Editing a minibinder against arsenate reductase

The target is arsenate reductase (glutaredoxin) from Actinomycetota: MDPVTVFHNPRCSKSRGALELLRARGIEPVVVEYLKDPLDRAGLERILGATGVAPAALVRNDGRFRELGLDRADCATREQVVGVLLAHPELMERPVVFVGERAVIARPPEKVAELLD

The starting binder is: SEELRRLIRELLDAIEEAKRGRVTERQIERLLEKIREIGRVTTNRSLLYYLRAFEHDIRQYRRNGDPYDFRFILDDNKRDFENYAQ

Computed backbone of the complex, before any changes:
């Protein structure tokens, strides 16, 4: 079994749901609370590469985003998104789940199944 | 279906109303009722999961005074429903 890691926010029900699904399948992931142990540039770039999402999709467009006065036009490129998330890790979309070097943003949590072929 | 999209828009409206100031018990009951209405008209598994997750968070808030404010719960869950209103 390839190693499994969950980038986790315990406040988020979808993040908790991904852990539940993995554990129900007998998988105990490495849990990274990225708000306590923030990702560096290399970690954020790894997430973008492994998930393959458009960079803007990794940045949450929520009330916190608006409070910070950020503009979606400045969250379009990989470099812009990495910069935003280095400064504001709470804006990272979650959960991010790795199985080996493959990853998804598990919203809904059932997307983890795509990695468990 | 147009009925499902209408109900989702009503849920999103109820969420926005609940974000204005301190949430009331009546607003919580309205959210729970909309969740149940949507659950009765859809078989979409992802949407059903999101409804259950939202209901769980609301119930935890009512029971235990969630250590996060209710606005966080509303913002976190709102994103998951927006795609179903189209």
């Amino acid at each position: 079994m390839d190693p499994v890691t969950v980038f986790h926010n315990p406040r988020c029900s979808k993040s908790r749901g991904a852990l539940e699904l993995l554990r129900a399948r007998g998988i105990e992931p490495v849990v990274v609370e990225y708000l306590k142990d923030p990702l560096d540039r290399a970690g954020l770039e790894r997430i973008l590469g492994a998930t393959g999402v458009a960079p803007a999709a990794l940045v949450r467009n929520d009330g916190r985003f608006r409070e910070l006065g950020l503009d979606r036009a400045d969250c379009a490129t990989r470099e812009q998104v990495v910069g935003v998330l280095l400064a504001h890790p709470e804006l990272m979309e979650r959960p991010v789940v790795f199985v080996g070097e493959r990853a998804v943003i598990a919203r809904p949590p059932e997307k983890v199944a795509e990695l468990l072929d | 279906s147009e009925e499902l999209r209408r109900l989702i828009r009503e849920l999103l409206d109820a969420i926005e109303e609940a974000k204005r100031g301190r949430v009331t018990e009546r607003q919580i009951e309205r959210l729970l009722e909309k969740i149940r209405e949507i659950g009765r008209v859809t078989t979409n598994r992802s949407l059903l999961y999101y409804l259950r997750a939202f209901e769980h968070d609301i119930r935890q808030y009512r029971r235990n005074g969630d250590p996060y404010d209710f606005r966080f719960i509303l913002d976190d869950n709102k994103r998951d429903f927006e795609n179903y209103a189209q």

All structures and binding outcomes here are computational estimates, and none has been measured.

1. Problem: Is binding enhanced by Tyr50Phe/Phe72Tyr/Asp75Tyr/Asn77Leu? Binder Tyr50, in helix 3, packs against target Lys14 and Pro108 and hydrogen-bonds to the Arg107 backbone. In helix 4, Phe72 meets target Arg11, Asp75 grazes Arg60 and Gly63, and Asn77 hydrogen-bonds to Lys14. Solution: No, predicted binding is greatly diminished, and the start remains the running best. The candidate finds no reliable pose, so no single edit can be blamed.

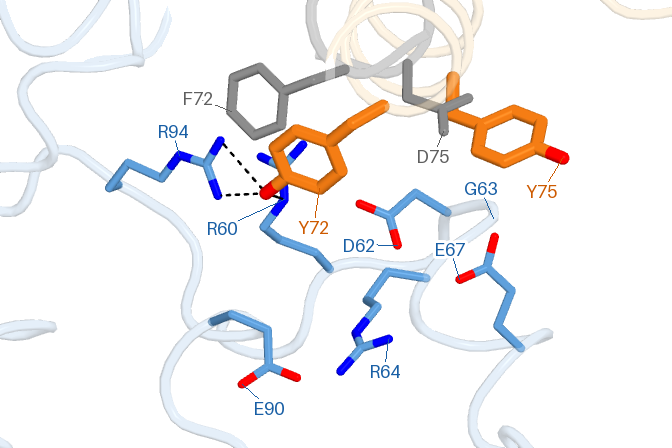
Phe72Tyr and Asp75Tyr with target Arg60, Gly63 and Arg94; old side chains are gray, new ones orange and target residues blue. The close-ups each come from a single predicted structure, whose polar contacts are dashed; a bond that most other predictions lack is treated as absent in the text.

2. Problem: Does Tyr49Met/Asp76Asn hurt binding? Binder Tyr49 (helix 3) rests on target Lys14 and Pro109. Asp76 (helix 4) touches target Cys12 and forms salt bridges with Lys14, Arg60, Arg94 and Arg107. Solution: Yes, predicted binding suffers badly, with no convincing pose. Asparagine keeps aspartate's size but lacks the charge that probably anchors this basic pocket.

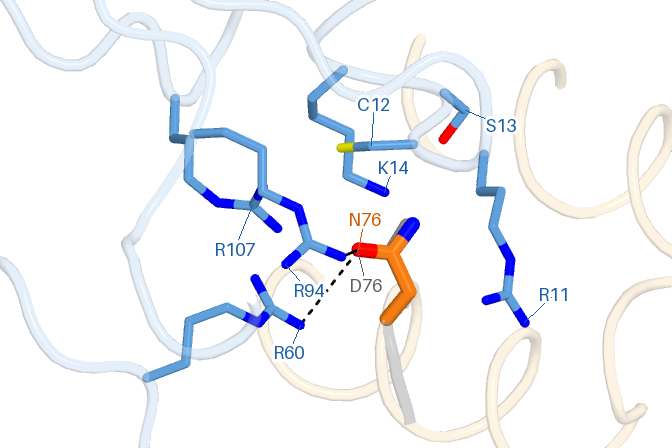
Asp76Asn with target Lys14, Arg60, Arg94 and Arg107.

3. Problem: Is Tyr50Phe/Asn83Lys expected to keep, gain or lose binding? Binder Tyr50 hydrogen-bonds to the target's Arg107 backbone, while Asn83 (helix 4) has no lasting contact. Solution: It is likely to gain a great deal, and becomes the running best. Phe50 packs against target Lys14, Arg107 and Pro108, and Lys83 stays free. Binder Asp57 gains a hydrogen bond to target Ser13, and Asp69 a salt bridge to Arg11. Shedding the hydroxyl may let the ring seat better, though neither edit is tested alone.

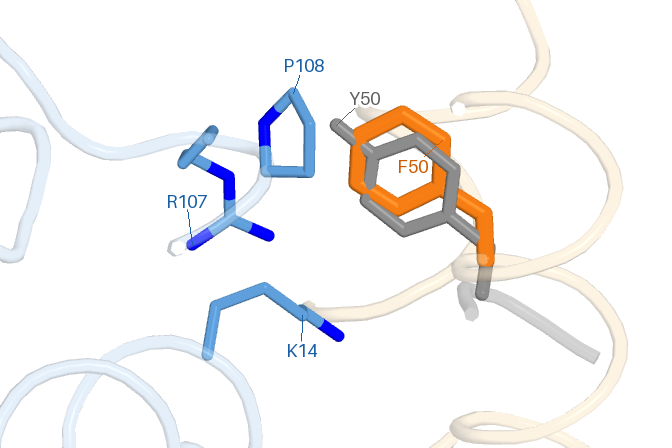
Tyr50Phe with target Lys14, Arg107 and Pro108.

4. Problem: How would Arg45His/Ser46Ile/Asp75Arg/Asp76Glu fare against the running best? In binder helix 3, Arg45 pairs with target Glu110 and Ser46 touches Pro108. Asp75 contacts target Arg60, Asp62 and Gly63, and Asp76 fills the basic pocket. Solution: Likely far worse, without a dependable pose. Glutamate may be too long for the pocket, and Arg75 adds positive charge beside it.

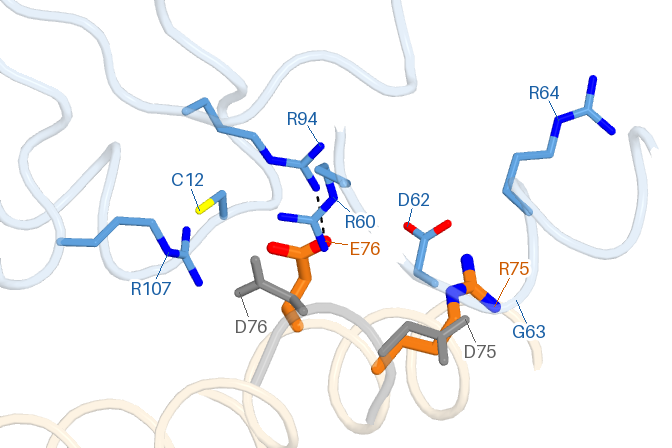
Asp76Glu and Asp75Arg with target Arg60, Asp62, Arg94 and Arg107.

5. Problem: What is Ser46Gly/Phe50Gly/Ala53Ile/Phe72Tyr likely to do? Binder Ser46 and Phe50 share target Pro108, Ala53 (helix 3) brushes Ser13 and Lys14, and Phe72 lies against Arg11. Solution: Predicted binding falls sharply, and no clear pose emerges. The glycines remove packing surface and may loosen helix 3.

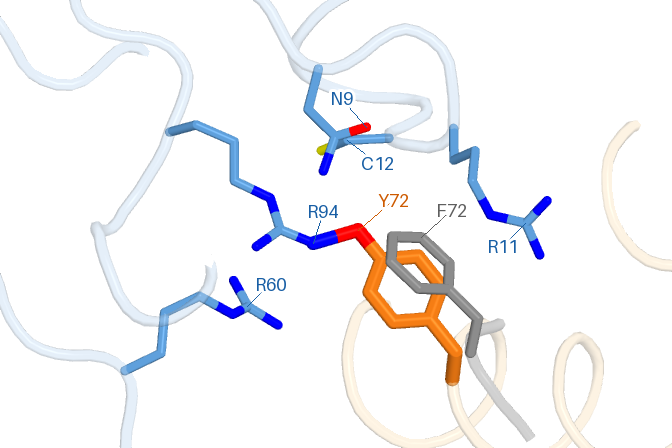
Phe72Tyr with target Asn9, Arg11, Cys12 and Arg94.

6. Problem: Does binding survive Tyr49Phe/Arg79Met intact? Binder Tyr49 covers target Lys14, Pro108 and Pro109. Arg79 (helix 4) bonds to target Glu93 and the Val59 backbone, but sits near the like charges of Arg60 and Arg72. Solution: No, it is predicted to weaken. Phe49 keeps the same partners, and Met79 lies along target Arg60, Asn61 and Asp62. The lost polar bonds may matter, including binder Arg45's salt bridge to target Glu110.

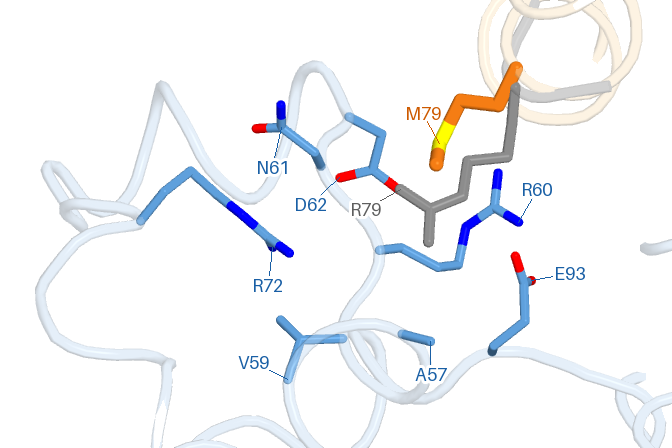
Arg79Met with target Arg60, Asn61, Asp62 and Glu93.

7. Problem: Is binding enhanced by Ser46Asp/Lys78Glu? Binder Ser46 touches target Pro108, and Lys78 (helix 4) has no regular partner. Solution: Yes, predicted binding is enhanced, and both edits join the running best. Asp46 still meets target Pro108, and Glu78 just reaches Arg66. Added negative charge plausibly suits this arginine-rich surface. Binder Arg79 also shifts, losing target Glu93 and touching Asn61.

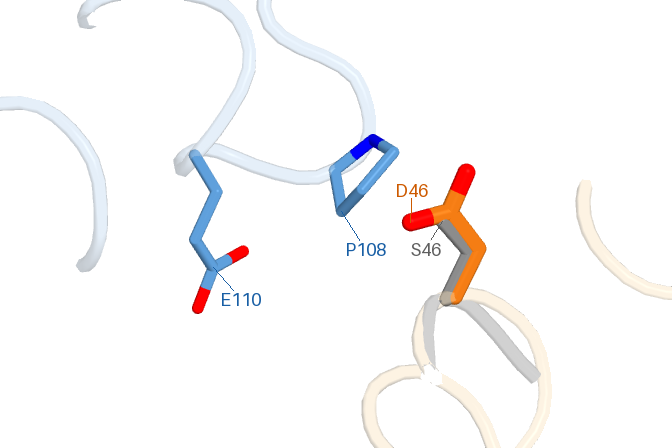
Ser46Asp with target Pro108 and Glu110.

8. Problem: Does Lys19Arg/Asp76Gly hurt binding? Binder Lys19 (helix 1) lies near the like charge of target Arg66, and Asp76 bridges the pocket's basic residues. Solution: Yes, predicted binding suffers heavily. Arg19 gains contacts with target Gly63 and Glu67, but Gly76 retains only backbone hydrogen bonds to Arg60 and Arg107. A peripheral salt bridge apparently cannot replace the central carboxylate.

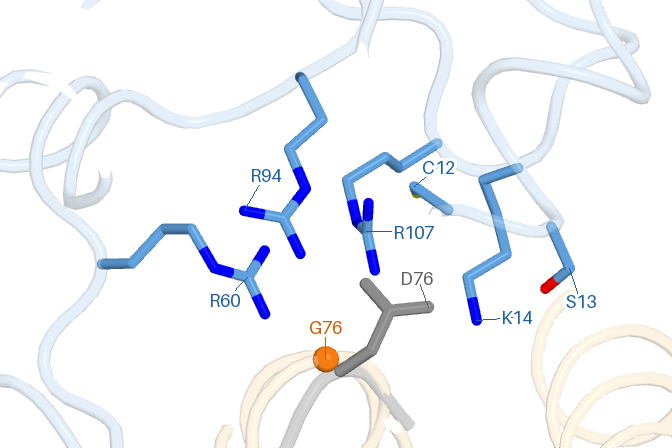
Asp76Gly with target Lys14, Arg60, Arg94 and Arg107.

9. Problem: Should Phe50Tyr/Asn77Tyr keep, gain or lose binding? Binder Phe50 nestles among target Lys14, Arg107 and Pro108, and Asn77 hydrogen-bonds to Lys14. Solution: It is likely to lose a great deal. Tyr50 regains its bond to the target's Arg107 backbone but leaves Lys14, while Tyr77 bonds to Ser13 instead of Lys14. Binder Asp76 loses target Cys12, suggesting that the extra bulk disturbs the pocket.

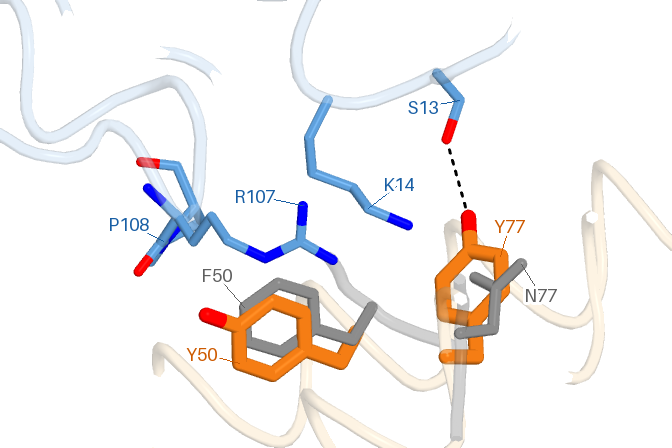
Phe50Tyr and Asn77Tyr with target Ser13, Lys14, Arg107 and Pro108.

10. Problem: How would Phe50Met/Glu78Gln compare with the running best? Binder Phe50 packs on target Lys14, Arg107 and Pro108, and Glu78 skims Arg66. Solution: Predicted binding is much worse. Met50 misses target Arg107, and Gln78 makes no stable contact. A flexible chain may fill the site less well than a flat ring, and the lost charge could also contribute.

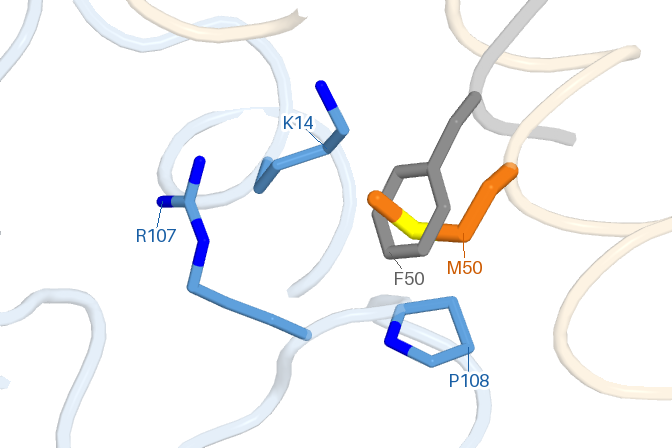
Phe50Met with target Lys14, Arg107 and Pro108.

11. Problem: What is Glu16Phe/Lys19Asn/Phe72Tyr/Arg79Lys likely to do? Binder Glu16 and Lys19, in helix 1, lie near target Arg66. Phe72 covers target Arg11 and Cys12, and Arg79 lies along Arg60, Asn61 and Asp62. Solution: It is likely to diminish binding. Phe16 and Asn19 have no steady partners, Tyr72 hydrogen-bonds to target Asn9 and Arg94, and Lys79 pairs with Glu93. These gains may not repay the salt bridges lost from binder Asp69 to target Arg11 and from Asp76 to Arg60.

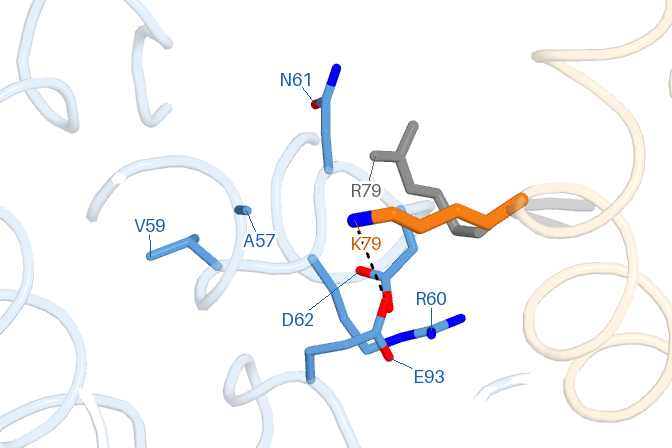
Arg79Lys with target Arg60, Asn61, Asp62 and Glu93.

12. Problem: Does binding survive Asp57Glu/Asp76Leu intact? Binder Asp57 (helix 3) bonds to target Ser13 and Arg16, and Asp76 occupies the basic pocket. Solution: No, predicted binding weakens severely, leaving no trustworthy pose. Leucine probably strands the pocket's positive charges without a partner.

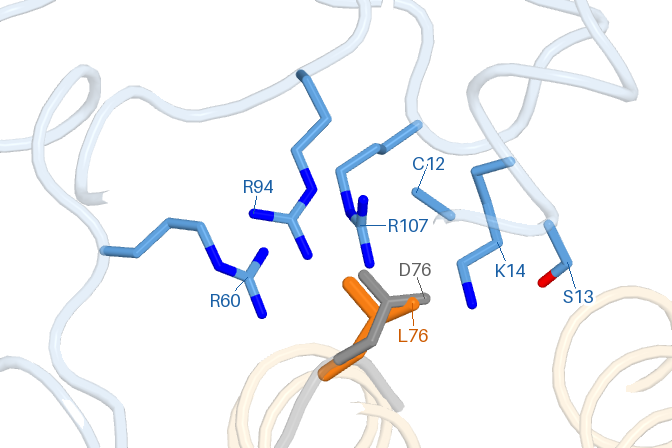
Asp76Leu, laid onto the earlier design's pose, with target Lys14, Arg60, Arg94 and Arg107.

13. Problem: Is binding enhanced by Asp75Gly/Asp76Gln? Binder Asp75 hydrogen-bonds with target Arg60 and Gly63, beside Asp76 and its salt bridges. Solution: No, predicted binding is greatly diminished, and the pose is uncertain. Removing both acids likely costs much of the attraction to the target's arginines.

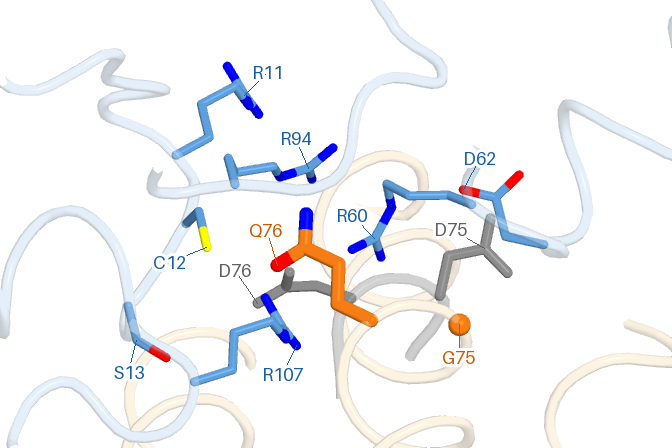
Asp76Gln and Asp75Gly with target Arg60, Arg94 and Arg107.

14. Problem: Does Lys19Tyr/Phe72Gln hurt binding? Binder Lys19 neighbours target Arg66, and Phe72 rests on Arg11 and Cys12. Solution: Yes, the predicted loss is large. Tyr19 touches target Gly63, Gln72 keeps only Arg11, and binder Asp76 loses its salt bridge to target Arg60. The phenyl ring may help hold the pocket's edge in place.

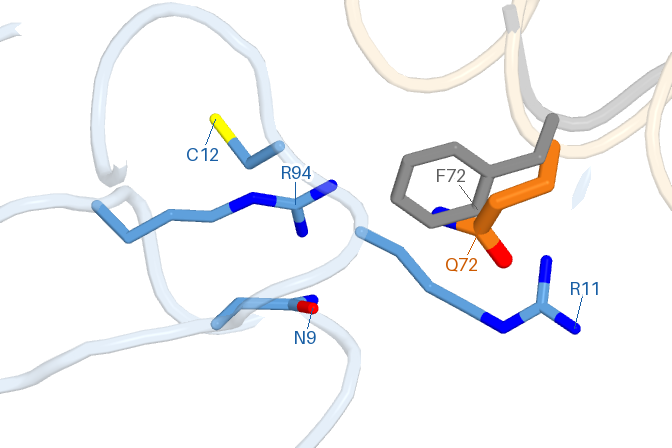
Phe72Gln with target Asn9, Arg11, Cys12 and Arg94.

15. Problem: Should Arg22Pro/Arg79Asn/Glu82Met/Ala85Val keep, gain or lose binding? Binder Arg79 lies along target Arg60, Asn61 and Asp62. Glu82 (helix 4) and loop residues Arg22 and Ala85 have no lasting contacts. Solution: It is likely to gain, and all four edits enter the running best. Asn79 hydrogen-bonds to target Glu93 and the Asn61 backbone, and Met82 packs against Asn61, while Pro22 and Val85 stay clear. A short, neutral, polar residue may suit a site flanked by both charges, though the credit cannot be divided. Binder Asp57 also switches from target Arg16 to Lys14.

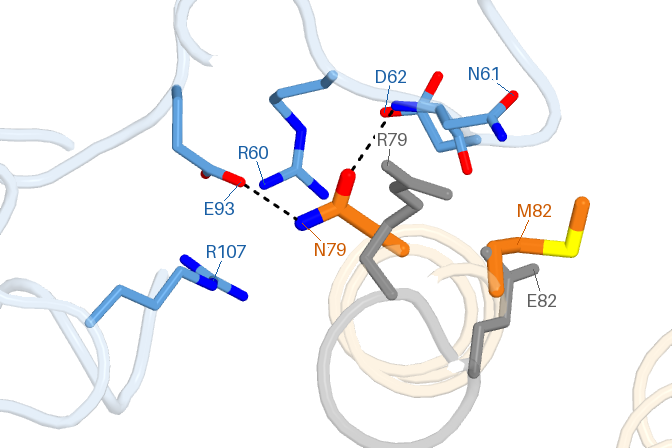
Arg79Asn and Glu82Met with target Arg60, Asn61 and Glu93.

16. Problem: How would Lys19Ala/Asp57Gln fare against the running best? Binder Lys19 sits near target Arg66, and Asp57 bonds to Ser13 and Lys14. Solution: Predicted binding is worse. Ala19 has no steady contact, and Gln57 keeps target Ser13 but loses the Lys14 salt bridge, a plausible cause.

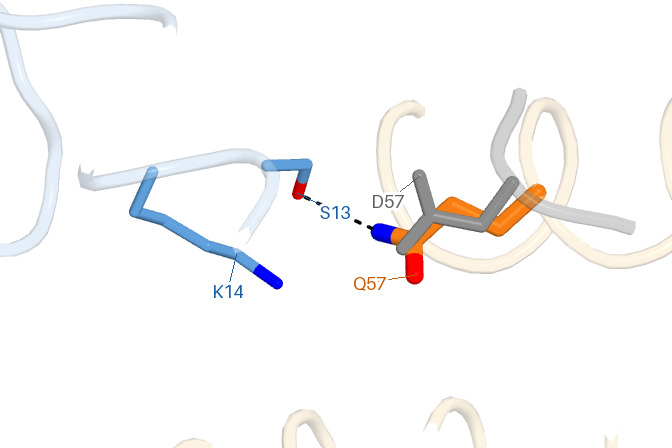
Asp57Gln with target Ser13 and Lys14.

17. Problem: What is Glu17Arg/Lys19Ala likely to do? Binder Glu17 (helix 1) has no regular partner, and Lys19 sits near target Arg66. Solution: Likely next to nothing, so the running best stands. Neither new residue holds a contact. Lys19Ala appears tolerated, which points to Asp57Gln as the previous candidate's liability.

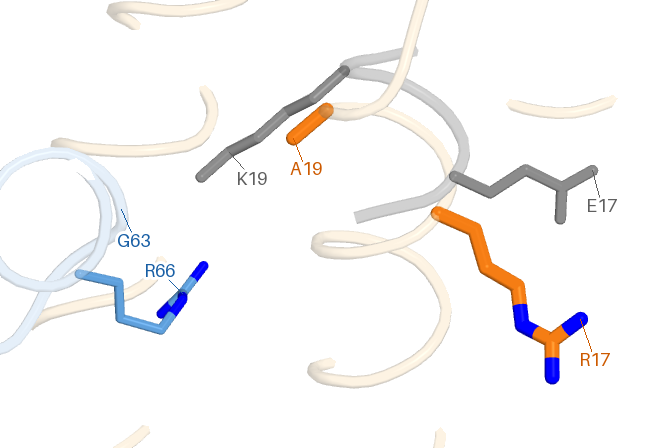
Lys19Ala and Glu17Arg with target Gly63 and Arg66.

The overall best is candidate 15, which carries Arg22Pro/Ser46Asp/Tyr50Phe/Lys78Glu/Arg79Asn/Glu82Met/Asn83Lys/Ala85Val. It has a confident modelled interface and is predicted to bind far better than the start: SEELRRLIRELLDAIEEAKRGPVTERQIERLLEKIREIGRVTTNRDLLYFLRAFEHDIRQYRRNGDPYDFRFILDDNENDFMKYVQ

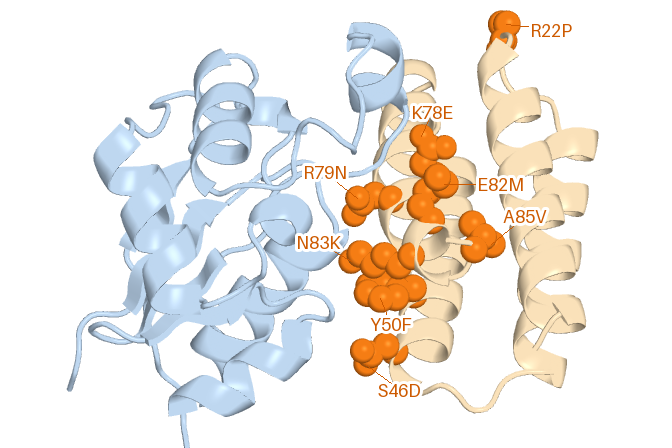
The final complex, with the target pale blue, the binder pale orange and side chains that differ from the start as orange spheres.

The predictions favor a binder built around Asp76, a short acid amid target Lys14, Arg60, Arg94 and Arg107. Every candidate replacing it fares far worse, although each carries other edits too. Further binder acids meet the surrounding positive charges: Asp57 and Asp80 at target Lys14, Asp69 at Arg11, and Glu78 at Arg66.

The favored packing comes from binder rings: Tyr49 over target Pro108 and Pro109, Phe50 against Arg107 and Pro108, and Phe72 over Arg11 and Cys12. Small polar residues suit binder positions 77 and 79, reaching target Lys14 and Glu93 respectively, with Met82 resting on Asn61 and Lys83 pairing with Glu93.

The predictions argue against neutralizing binder positions 57 or 76, lengthening 76, putting bulky groups at 75 or 77, and replacing phenylalanine at 50 or 72. New contacts at the rim do not appear to compensate for disturbing the central pocket.